A minibinder against a Bacillales phosphohydrolase

Target, a phosphohydrolase from Bacillales or possibly one domain of it: MKKWDGSAAVVIKEGRLLMVRAKGSSAWSIPSGGIEDNETAKAACCREVWEETGYRVKVESSLFVKKAVKENYDVTTYYFMCTYIGGTIRYHDPDGLIEEVDWKSKEQLHTIELLYPEDAEMLQELLSNEASLY

Starting binder, 92 residues: SPYRRRGILALFEPGEPGRPLRVRIRSERQLAARERAVREIERIAEEALASGEAPTDGVASVYVRSEEGAVMYVVPASEYEALRAVVERVAQ

This is the structural model for those sequences.
């Protein structure tokens, strides 16, 4: 079983959550991607936000680690709470993987399709300021 | 208080989002039972993940906060009932 380690960024600004949708998909997720060689999970988190959205963020805290198995991989994903600190939306990334970037309200989060449905409750709680669990 | 948040459990039923089975600590007795339950939940989840089987019939997820940090285990839906039994013994 191969291992895959990644980071995911929860970025909330004015009650809205930063999300992305990949080309060819109807599903949304928070910015995320693989941790590269000689890169910390926090550094990967900020880099993935920048690559996928053009926004710059600062990691504020660790939220939790998600563990799953997918397609012959042991997947470990580090989730971070982040603060937006600058930048403007950029529609290109290295491989053109992201088609859309948006700031989703709590209400929109209930209606969109999530790439990782298991994240729904956590994201909803963080947006509603009921995230004392996290 | 971090110690009041230690061992928080939330179990999410496969295919039924928004209705998690949740345990919040109200007493020192519940705290001890909770810690035992956390260890059993982690054993069940880690054994399921170590099997290497990717979920094909949906997933269950269980969120656990402990001294070592917070982990969400995403496991095959078939593990839900075993996880639920452990959580319910604490929640009573």
């Amino acid at each position: 079983m191969k291992k895959w380690d990644g980071s995911a960024a929860v970025v909330i600004k004015e009650g809205r959550l930063l999300m992305v949708r990949a080309k060819g998909s109807s599903a949304w997720s928070i910015p995320s991607g693989g941790i590269e060689d000689n890169e910390t999970a926090k550094a990967a988190c900020c880099r993935e936000v920048w690559e996928e959205t053009g926004y710059r963020v600062k990691v504020e805290s660790s939220l939790f680690v998600k563990k799953a198995v997918k397609e012959n991989y042991d997947v470990t994903t580090y989730y971070f709470m982040c603060t937006y600190i600058g930048g403007t939306i950029r529609y290109h990334d290295p491989d053109g993987l992201i088609e859309e970037v948006d700031w989703k309200s709590k209400e929109q989060l209930h209606t969109i399709e999530l790439l990782y449905p298991e994240d729904a409750e956590m994201l909803q709680e963080l947006l509603s300021n009921e995230a004392s669990l996290y | 208080s971090p110690y009041r948040r230690r061992g928080i459990l939330a179990l999410f039923e496969p295919g039924e989002p928004g209705r998690p089975l949740r345990v919040r600590i109200r007493s020192e007795r519940q705290l001890a039972a909770r810690e035992r339950a956390v260890r059993e939940i982690e054993r069940i989840a880690e054994e399921a993940l170590a099997s290497g089987e990717a979920p094909t019939d949906g997933v269950a997820s269980v969120y656990v906060r402990s001294e070592e940090g917070a982990v969400m285990y995403v496991v095959p839906a078939s593990e839900y009932e075993a996880l639920r039994a452990v959580v319910e013994r604490v929640a009573q």

The site comprises a target strand from Leu63 to Val69, a helical face bearing Pro117, Glu118, Glu121 and Glu125, and a tail ending in Ser132, Leu133 and Tyr134. The binder's fourth strand pairs with the target strand through backbone hydrogen bonds to target Val65 and Lys67. All structures and binding effects here are computed, not measured, and may be mistaken. Every edit is made to the binder's running best, initially the starting design.

Variant 1. R22K changes a second-strand arginine that forms salt bridges with target Glu121 and Glu125. The predicted result is no change in binding. Lysine keeps the Glu125 bridge, hydrogen-bonds to target Ser132 and rests against Leu133, which may offset losing Glu121. The edit is dropped.

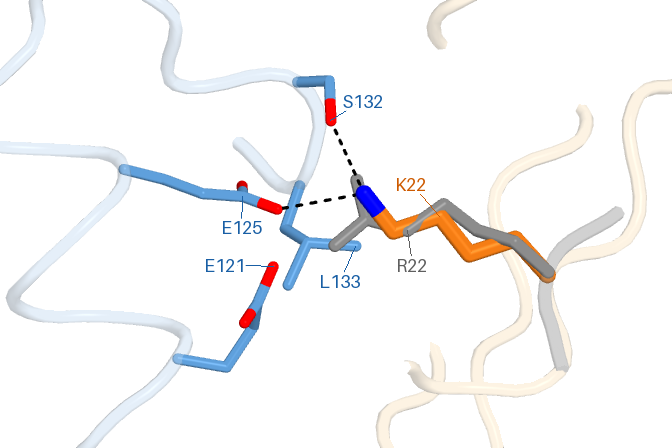
R22K near target Glu121, Glu125, Ser132 and Leu133, with the old side chain gray, the new one orange and target residues blue. Here and below, any dashes link polar atoms that lie close in one sampled model; the text goes by what most predictions agree on, which may be fewer bonds.

Variant 2. F12V shrinks a first-strand residue lying against target Glu121. Binding is expected to be unchanged, and the edit is not kept. Valine still reaches Glu121, so the contact apparently needs no ring.

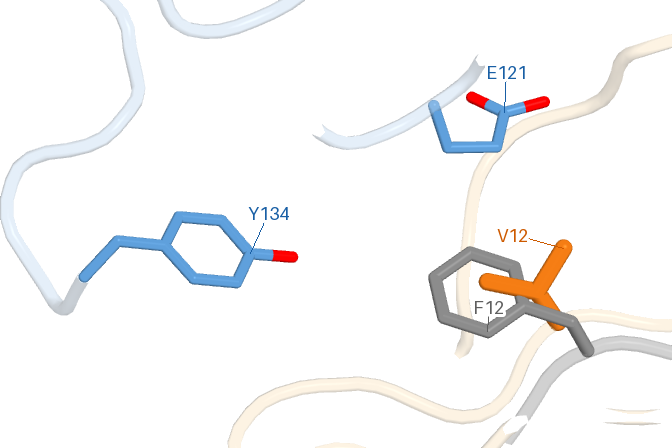
F12V with target Glu121 and Tyr134.

Variant 3. F12Y+V71I alters the same phenylalanine and a fourth-strand valine that contacts target Lys67. With these in place, predicted binding stays level. Both contacts survive these conservative changes, and the tyrosine adds a hydrogen bond to target Tyr134 without evident benefit. Neither edit is kept.

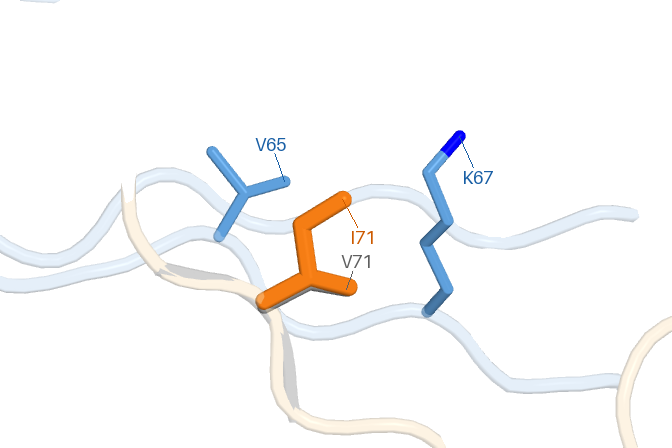
V71I with target Val65 and Lys67.

Variant 4. A54L+V71L replaces a loop alanine that grazes target Val69 and Glu71, and the valine against target Lys67. The pair gives a worse predicted binder and is discarded. Binder Leu54 contacts target Glu71, Leu71 turns to target Val65, and the binder's helical Leu49 leaves target Lys67 and Ala68. Leucine lacks the beta-branching of valine and isoleucine and may suit the strand less, though either edit could be responsible.

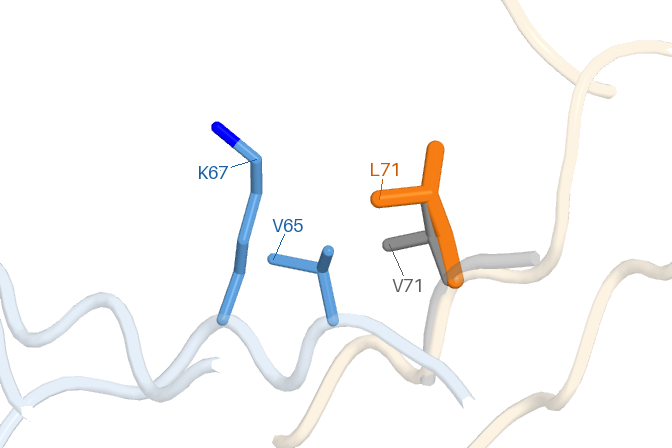
V71L with target Val65 and Lys67.

Variant 5. P20H replaces a second-strand proline resting on target Glu121. The prediction leaves binding unchanged, so proline stays. Histidine only brushes target Glu125, suggesting that the proline's contact contributes little.

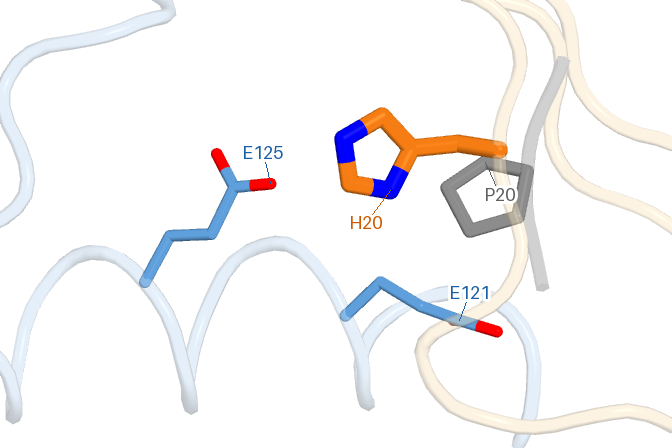
P20H with target Glu121 and Glu125.

Variant 6. G18R+Y63F+E79L changes a loop glycine that skims target Glu121, a third-strand tyrosine, and a helical glutamate with no steady target contact. The tyrosine lies against target Phe64 and Tyr134 and hydrogen-bonds to the Leu133 backbone. Predicted binding holds level, and none is retained. Binder Arg18 still only skims Glu121, Leu79 makes no lasting contact, and Phe63 keeps just target Phe64. The tyrosine's hydroxyl therefore seems dispensable.

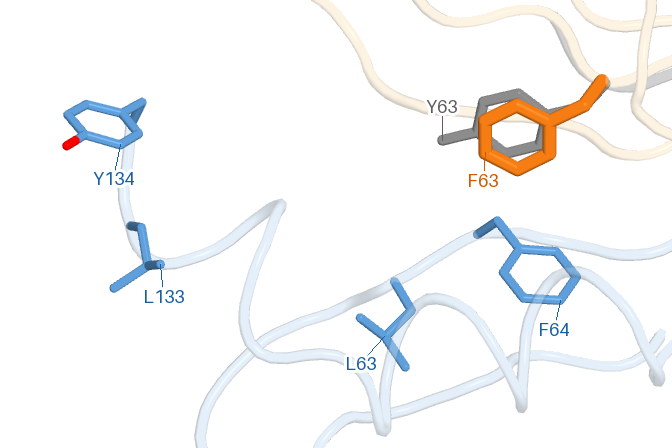
Y63F with target Leu63, Phe64, Leu133 and Tyr134.

Variant 7. Y63W+V71Q changes that tyrosine and the valine beside target Lys67. The result is a worse predicted binder, and both are dropped. Tryptophan spreads over target Phe64, Met122, Leu133 and Tyr134, but glutamine hardly touches Val65 or Lys67, and binder Pro20 and Arg22 lose target Glu121. The larger ring may displace its neighbours, or glutamine may cover the nonpolar stem of Lys67 poorly.

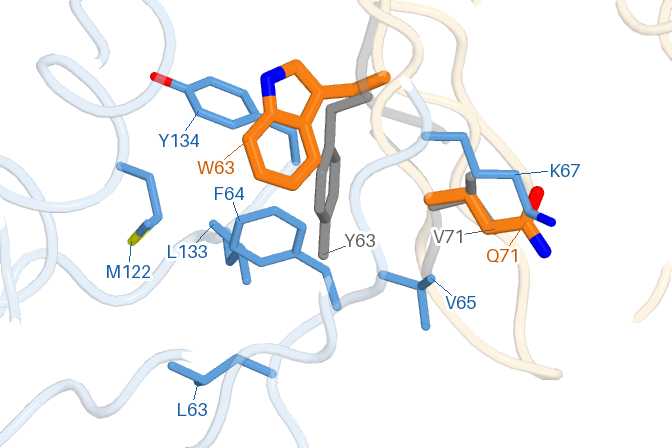
Y63W+V71Q with target Phe64, Val65, Lys67, Met122, Leu133 and Tyr134.

Variant 8. R65H+V71Q+Y73F replaces a third-strand arginine that hydrogen-bonds to the backbone of target Leu133 and Tyr134, plus the valine and tyrosine on target Lys67. The set is predicted to weaken binding greatly and is discarded. Binder Phe73 keeps Lys67, Gln71 again makes only glancing contact, and His65 has no steady partner. Since variant 7 shares V71Q and loses less, a plausible added cost is that histidine cannot reach the target's tail.

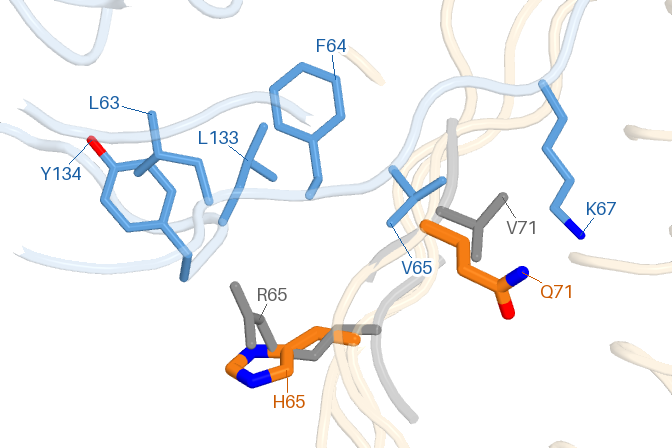
R65H+V71Q with target Val65, Lys67, Leu133 and Tyr134.

Variant 9. G18R+P20V changes the glycine that skims target Glu121 and the proline resting on it. With these in place, predicted binding rises, and this becomes the running best. Arg18 hydrogen-bonds to the backbone of target Glu118, Val20 only grazes Glu121, and binder Ala10 gains target Leu133. G18R brings no gain in variant 6, so removing the rigid proline may be what lets arginine reach this acidic helix.

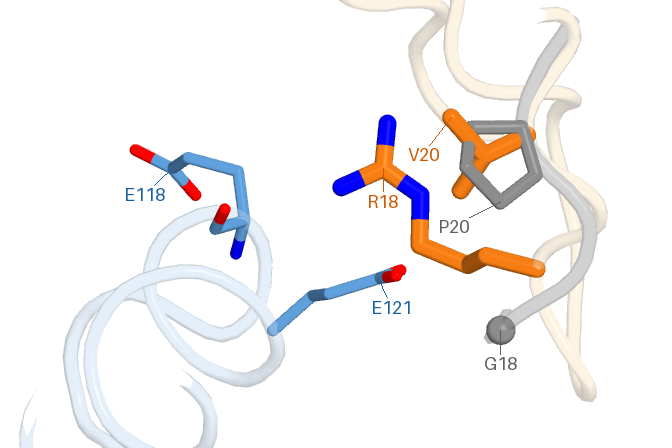
G18R+P20V with target Glu118 and Glu121, the old binder overlaid on the new pose.

Variant 10. V20F+G52Q replaces the new valine near target Glu121 and a loop glycine that brushes target Met1, Val69 and Asn72. This makes a worse predicted binder and is not kept. Phenylalanine settles on Glu121, glutamine finds no steady partner, and binder Ala10 loses target Leu133. The contacts do not clearly explain the decline.

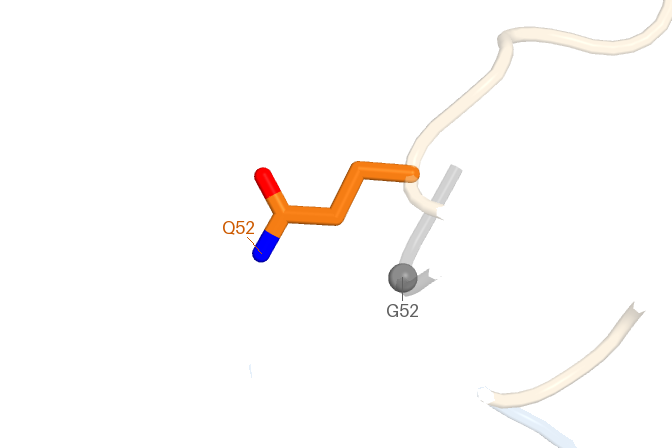
G52Q, with the old binder overlaid on the new pose and no target residue close enough to draw.

Variant 11. R22Q neutralizes the arginine that now forms a salt bridge with target Glu125 and lies against Leu133. Binding is expected to remain unchanged, so arginine stays. Glutamine only grazes target Ser132 and Leu133, while binder Pro17 and Arg19 gain target Pro117 and Glu121, respectively. The bridge appears dispensable, perhaps because the loop compensates.

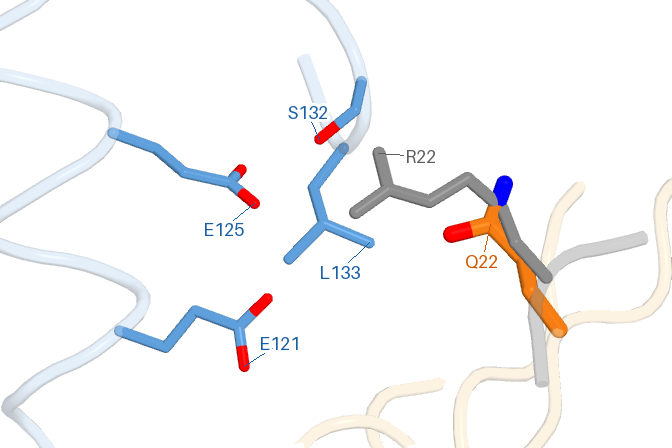
R22Q with target Glu121, Glu125, Ser132 and Leu133.

Variant 12. R4I changes a loop arginine with no steady target contact. With it in place, predicted binding stays level, and it is dropped. Isoleucine likewise has no partner, and a new salt bridge from binder Arg18 to target Glu121 brings no evident gain.

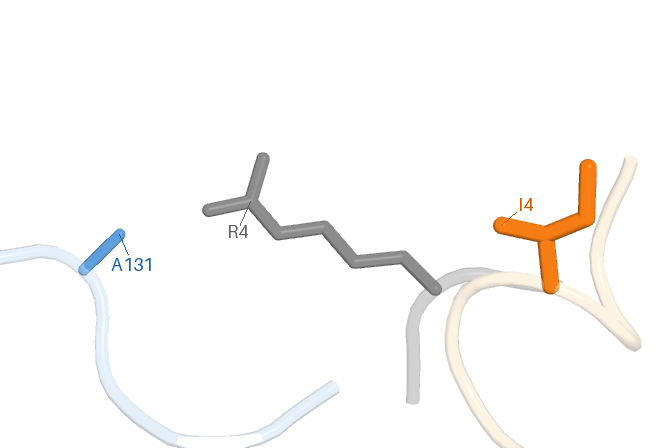
R4I with target Ala131.

Variant 13. R34F changes an arginine in the first helix, also without steady target contact. It yields a better predicted binder and becomes the running best. Phenylalanine has no target partner either. Binder Val74 regains target Ala68, while binder Ala10, Arg22 and Tyr63 lose contacts with target Leu133. The contacts do not explain the gain, which may arise within the binder's fold.

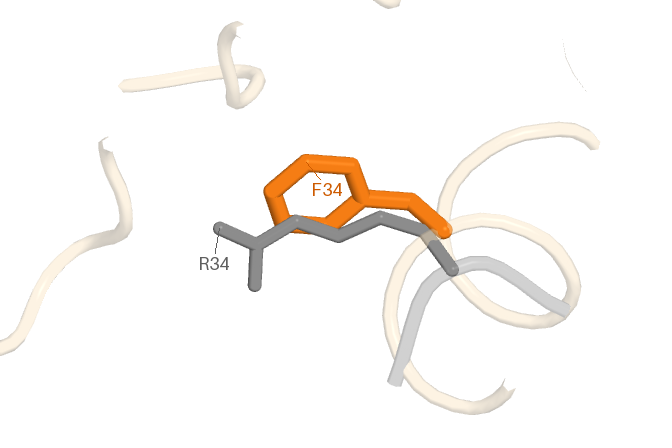
R34F, with no target residue close enough to draw.

Variant 14. A54D adds a charge at the loop alanine grazing target Val69 and Glu71. The prediction is unchanged binding, and alanine stays. Aspartate contacts target Lys70 and hydrogen-bonds to the Glu71 backbone, but at this edge of the site, competition from water may cancel the benefit.

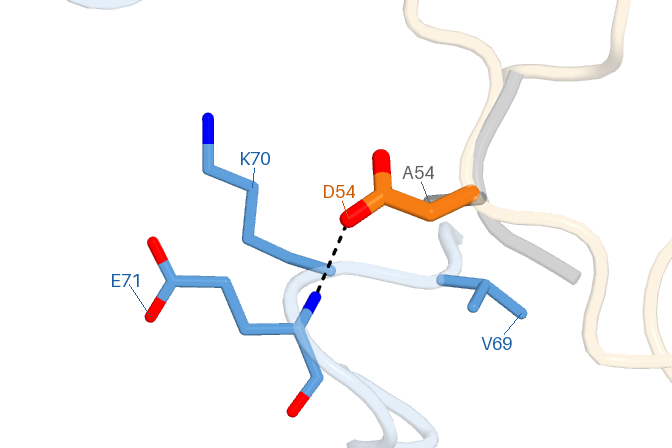
A54D with target Val69, Lys70 and Glu71.

Variant 15. V20I lengthens the valine that skims target Glu121. With it in place, predicted binding holds steady, and it is not adopted. Isoleucine makes firmer contact with Glu121, again suggesting that this packing counts for little.

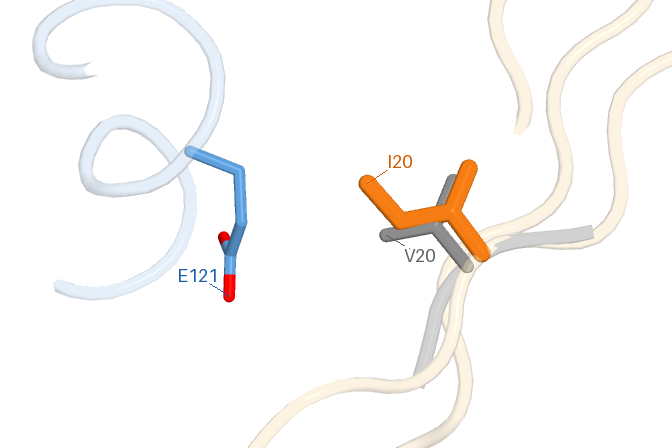
V20I with target Glu121.

Variant 16. F12L+R65D changes the phenylalanine on target Glu121 and the arginine that now hydrogen-bonds to the backbone of target Leu63 and Tyr134 and lies against Tyr134. The pair makes a worse predicted binder and is discarded. Neither new residue holds a steady contact, the binder shifts, and its Leu49 leaves target Lys67, Ala68 and Val69. Because position 12 tolerates valine, the likelier cause is aspartate, which is short and cannot donate arginine's hydrogen bonds.

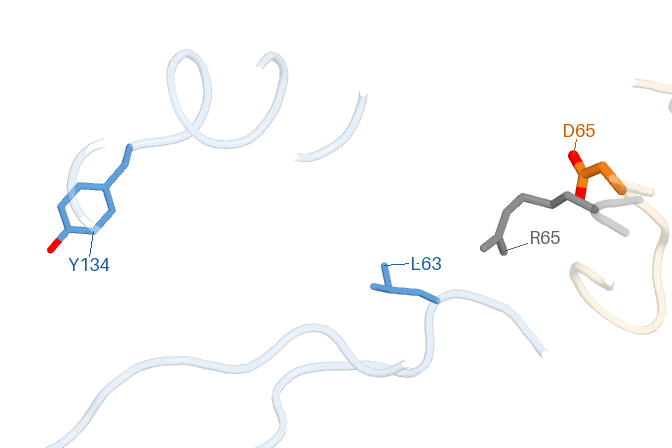
R65D with target Leu63 and Tyr134.

Variant 17. L49Y+G52L replaces the helical leucine covering target Lys67, Ala68 and Val69, and the glycine brushing Met1, Val69 and Asn72. Binding is expected to be unchanged, and neither is kept. Tyrosine covers the same patch and hydrogen-bonds to the Lys67 backbone, while Leu52 only grazes Val69. Either large side chain seems adequate at position 49.

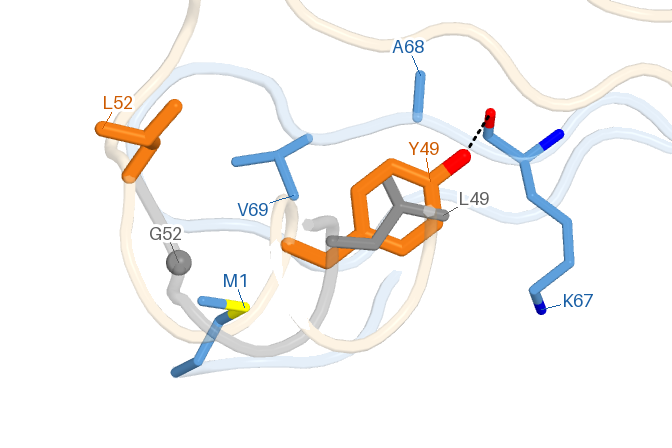
L49Y+G52L with target Met1, Lys67, Ala68 and Val69.

Variant 18. V59F+Y63M+A70G changes a third-strand valine without steady target contact, the tyrosine now on target Phe64 and Met122, and a fourth-strand alanine that touches Phe64 and pairs with the Val65 backbone. With these in place, predicted binding rises, giving a new running best. Binder Phe59 reaches target Pro117 and Glu118, Met63 fits against Phe64 and Tyr134, and Gly70 keeps the backbone pairing. Binder Ala10, Arg22 and Arg65 regain target Leu133. The ring probably buries fresh surface and flexible methionine may accommodate the tail, but the contributions cannot be separated.

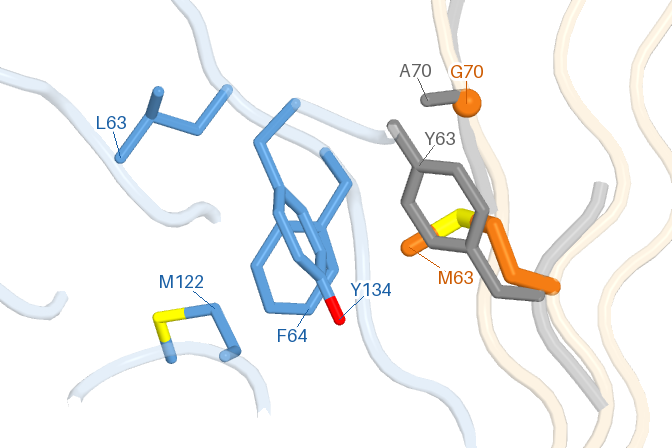
Y63M+A70G with target Leu63, Phe64, Met122 and Tyr134.

Variant 19. A54Y+M63Q replaces the alanine grazing target Val69 and the methionine against target Phe64 and Tyr134. The result is a far worse predicted binder, and both are dropped. Binder Tyr54 contacts target Val69 and Lys70. Gln63 hydrogen-bonds to Tyr134 but loses Phe64, and binder Ile8 and Ala10 lose target Leu133. A polar amide probably suits this hydrophobic cluster poorly, although A54Y may contribute.

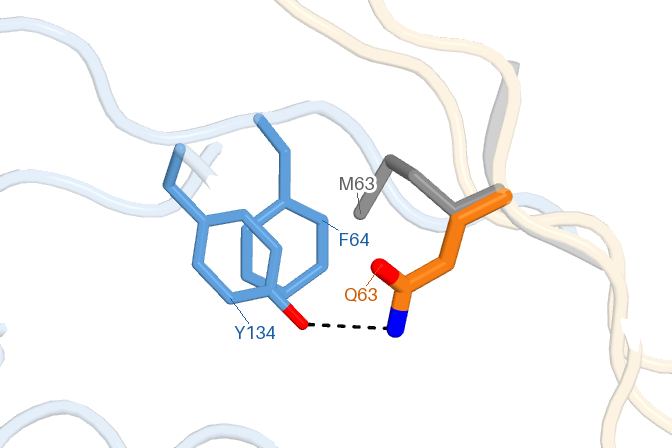
M63Q with target Phe64 and Tyr134.

The best design overall is variant 18, which carries G18R+P20V+R34F+V59F+Y63M+A70G and is predicted to bind far better than the start, with a confidently modelled interface.

Final sequence: SPYRRRGILALFEPGEPRRVLRVRIRSERQLAAFERAVREIERIAEEALASGEAPTDGFASVMVRSEEGGVMYVVPASEYEALRAVVERVAQ

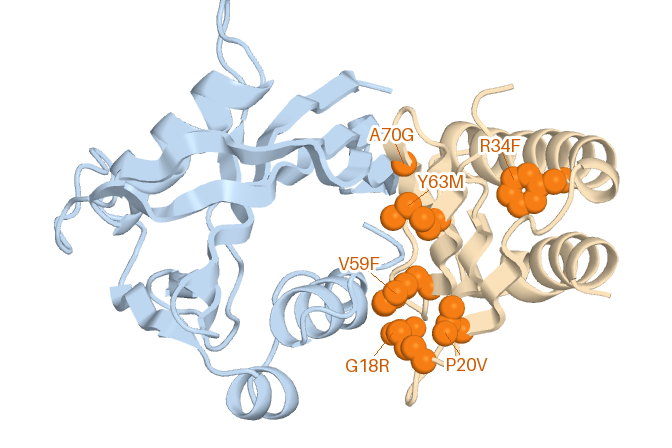
The final complex, with the target pale blue, the binder pale orange and side chains that differ from the start as orange spheres.

The predictions favor a binder whose residues 70, 72 and 74 pair with the backbone of target Val65 and Lys67, with valine or isoleucine at binder position 71 and leucine or tyrosine at 49 covering target Lys67 to Val69. Around target Phe64, Leu133 and Tyr134, they favor a hydrophobic residue at binder position 63, supported by Ile8 and Ala10, and arginine at 65 to hydrogen-bond with the target backbone. Binder Phe59 against target Pro117 and Glu118 is favored together with Met63 and Gly70, as is Arg18 together with Val20 beside the acidic helix. Binder Phe34 helps without a steady target contact, while positions 12 and 22 tolerate variety.

On the evidence of combined edits, the predictions argue against histidine or aspartate at binder position 65, glutamine or tryptophan at 63, glutamine or leucine at 71, bulky residues at 54, and Phe20 paired with Gln52. An added hydrogen bond or salt bridge at the rim does not reliably improve predicted binding.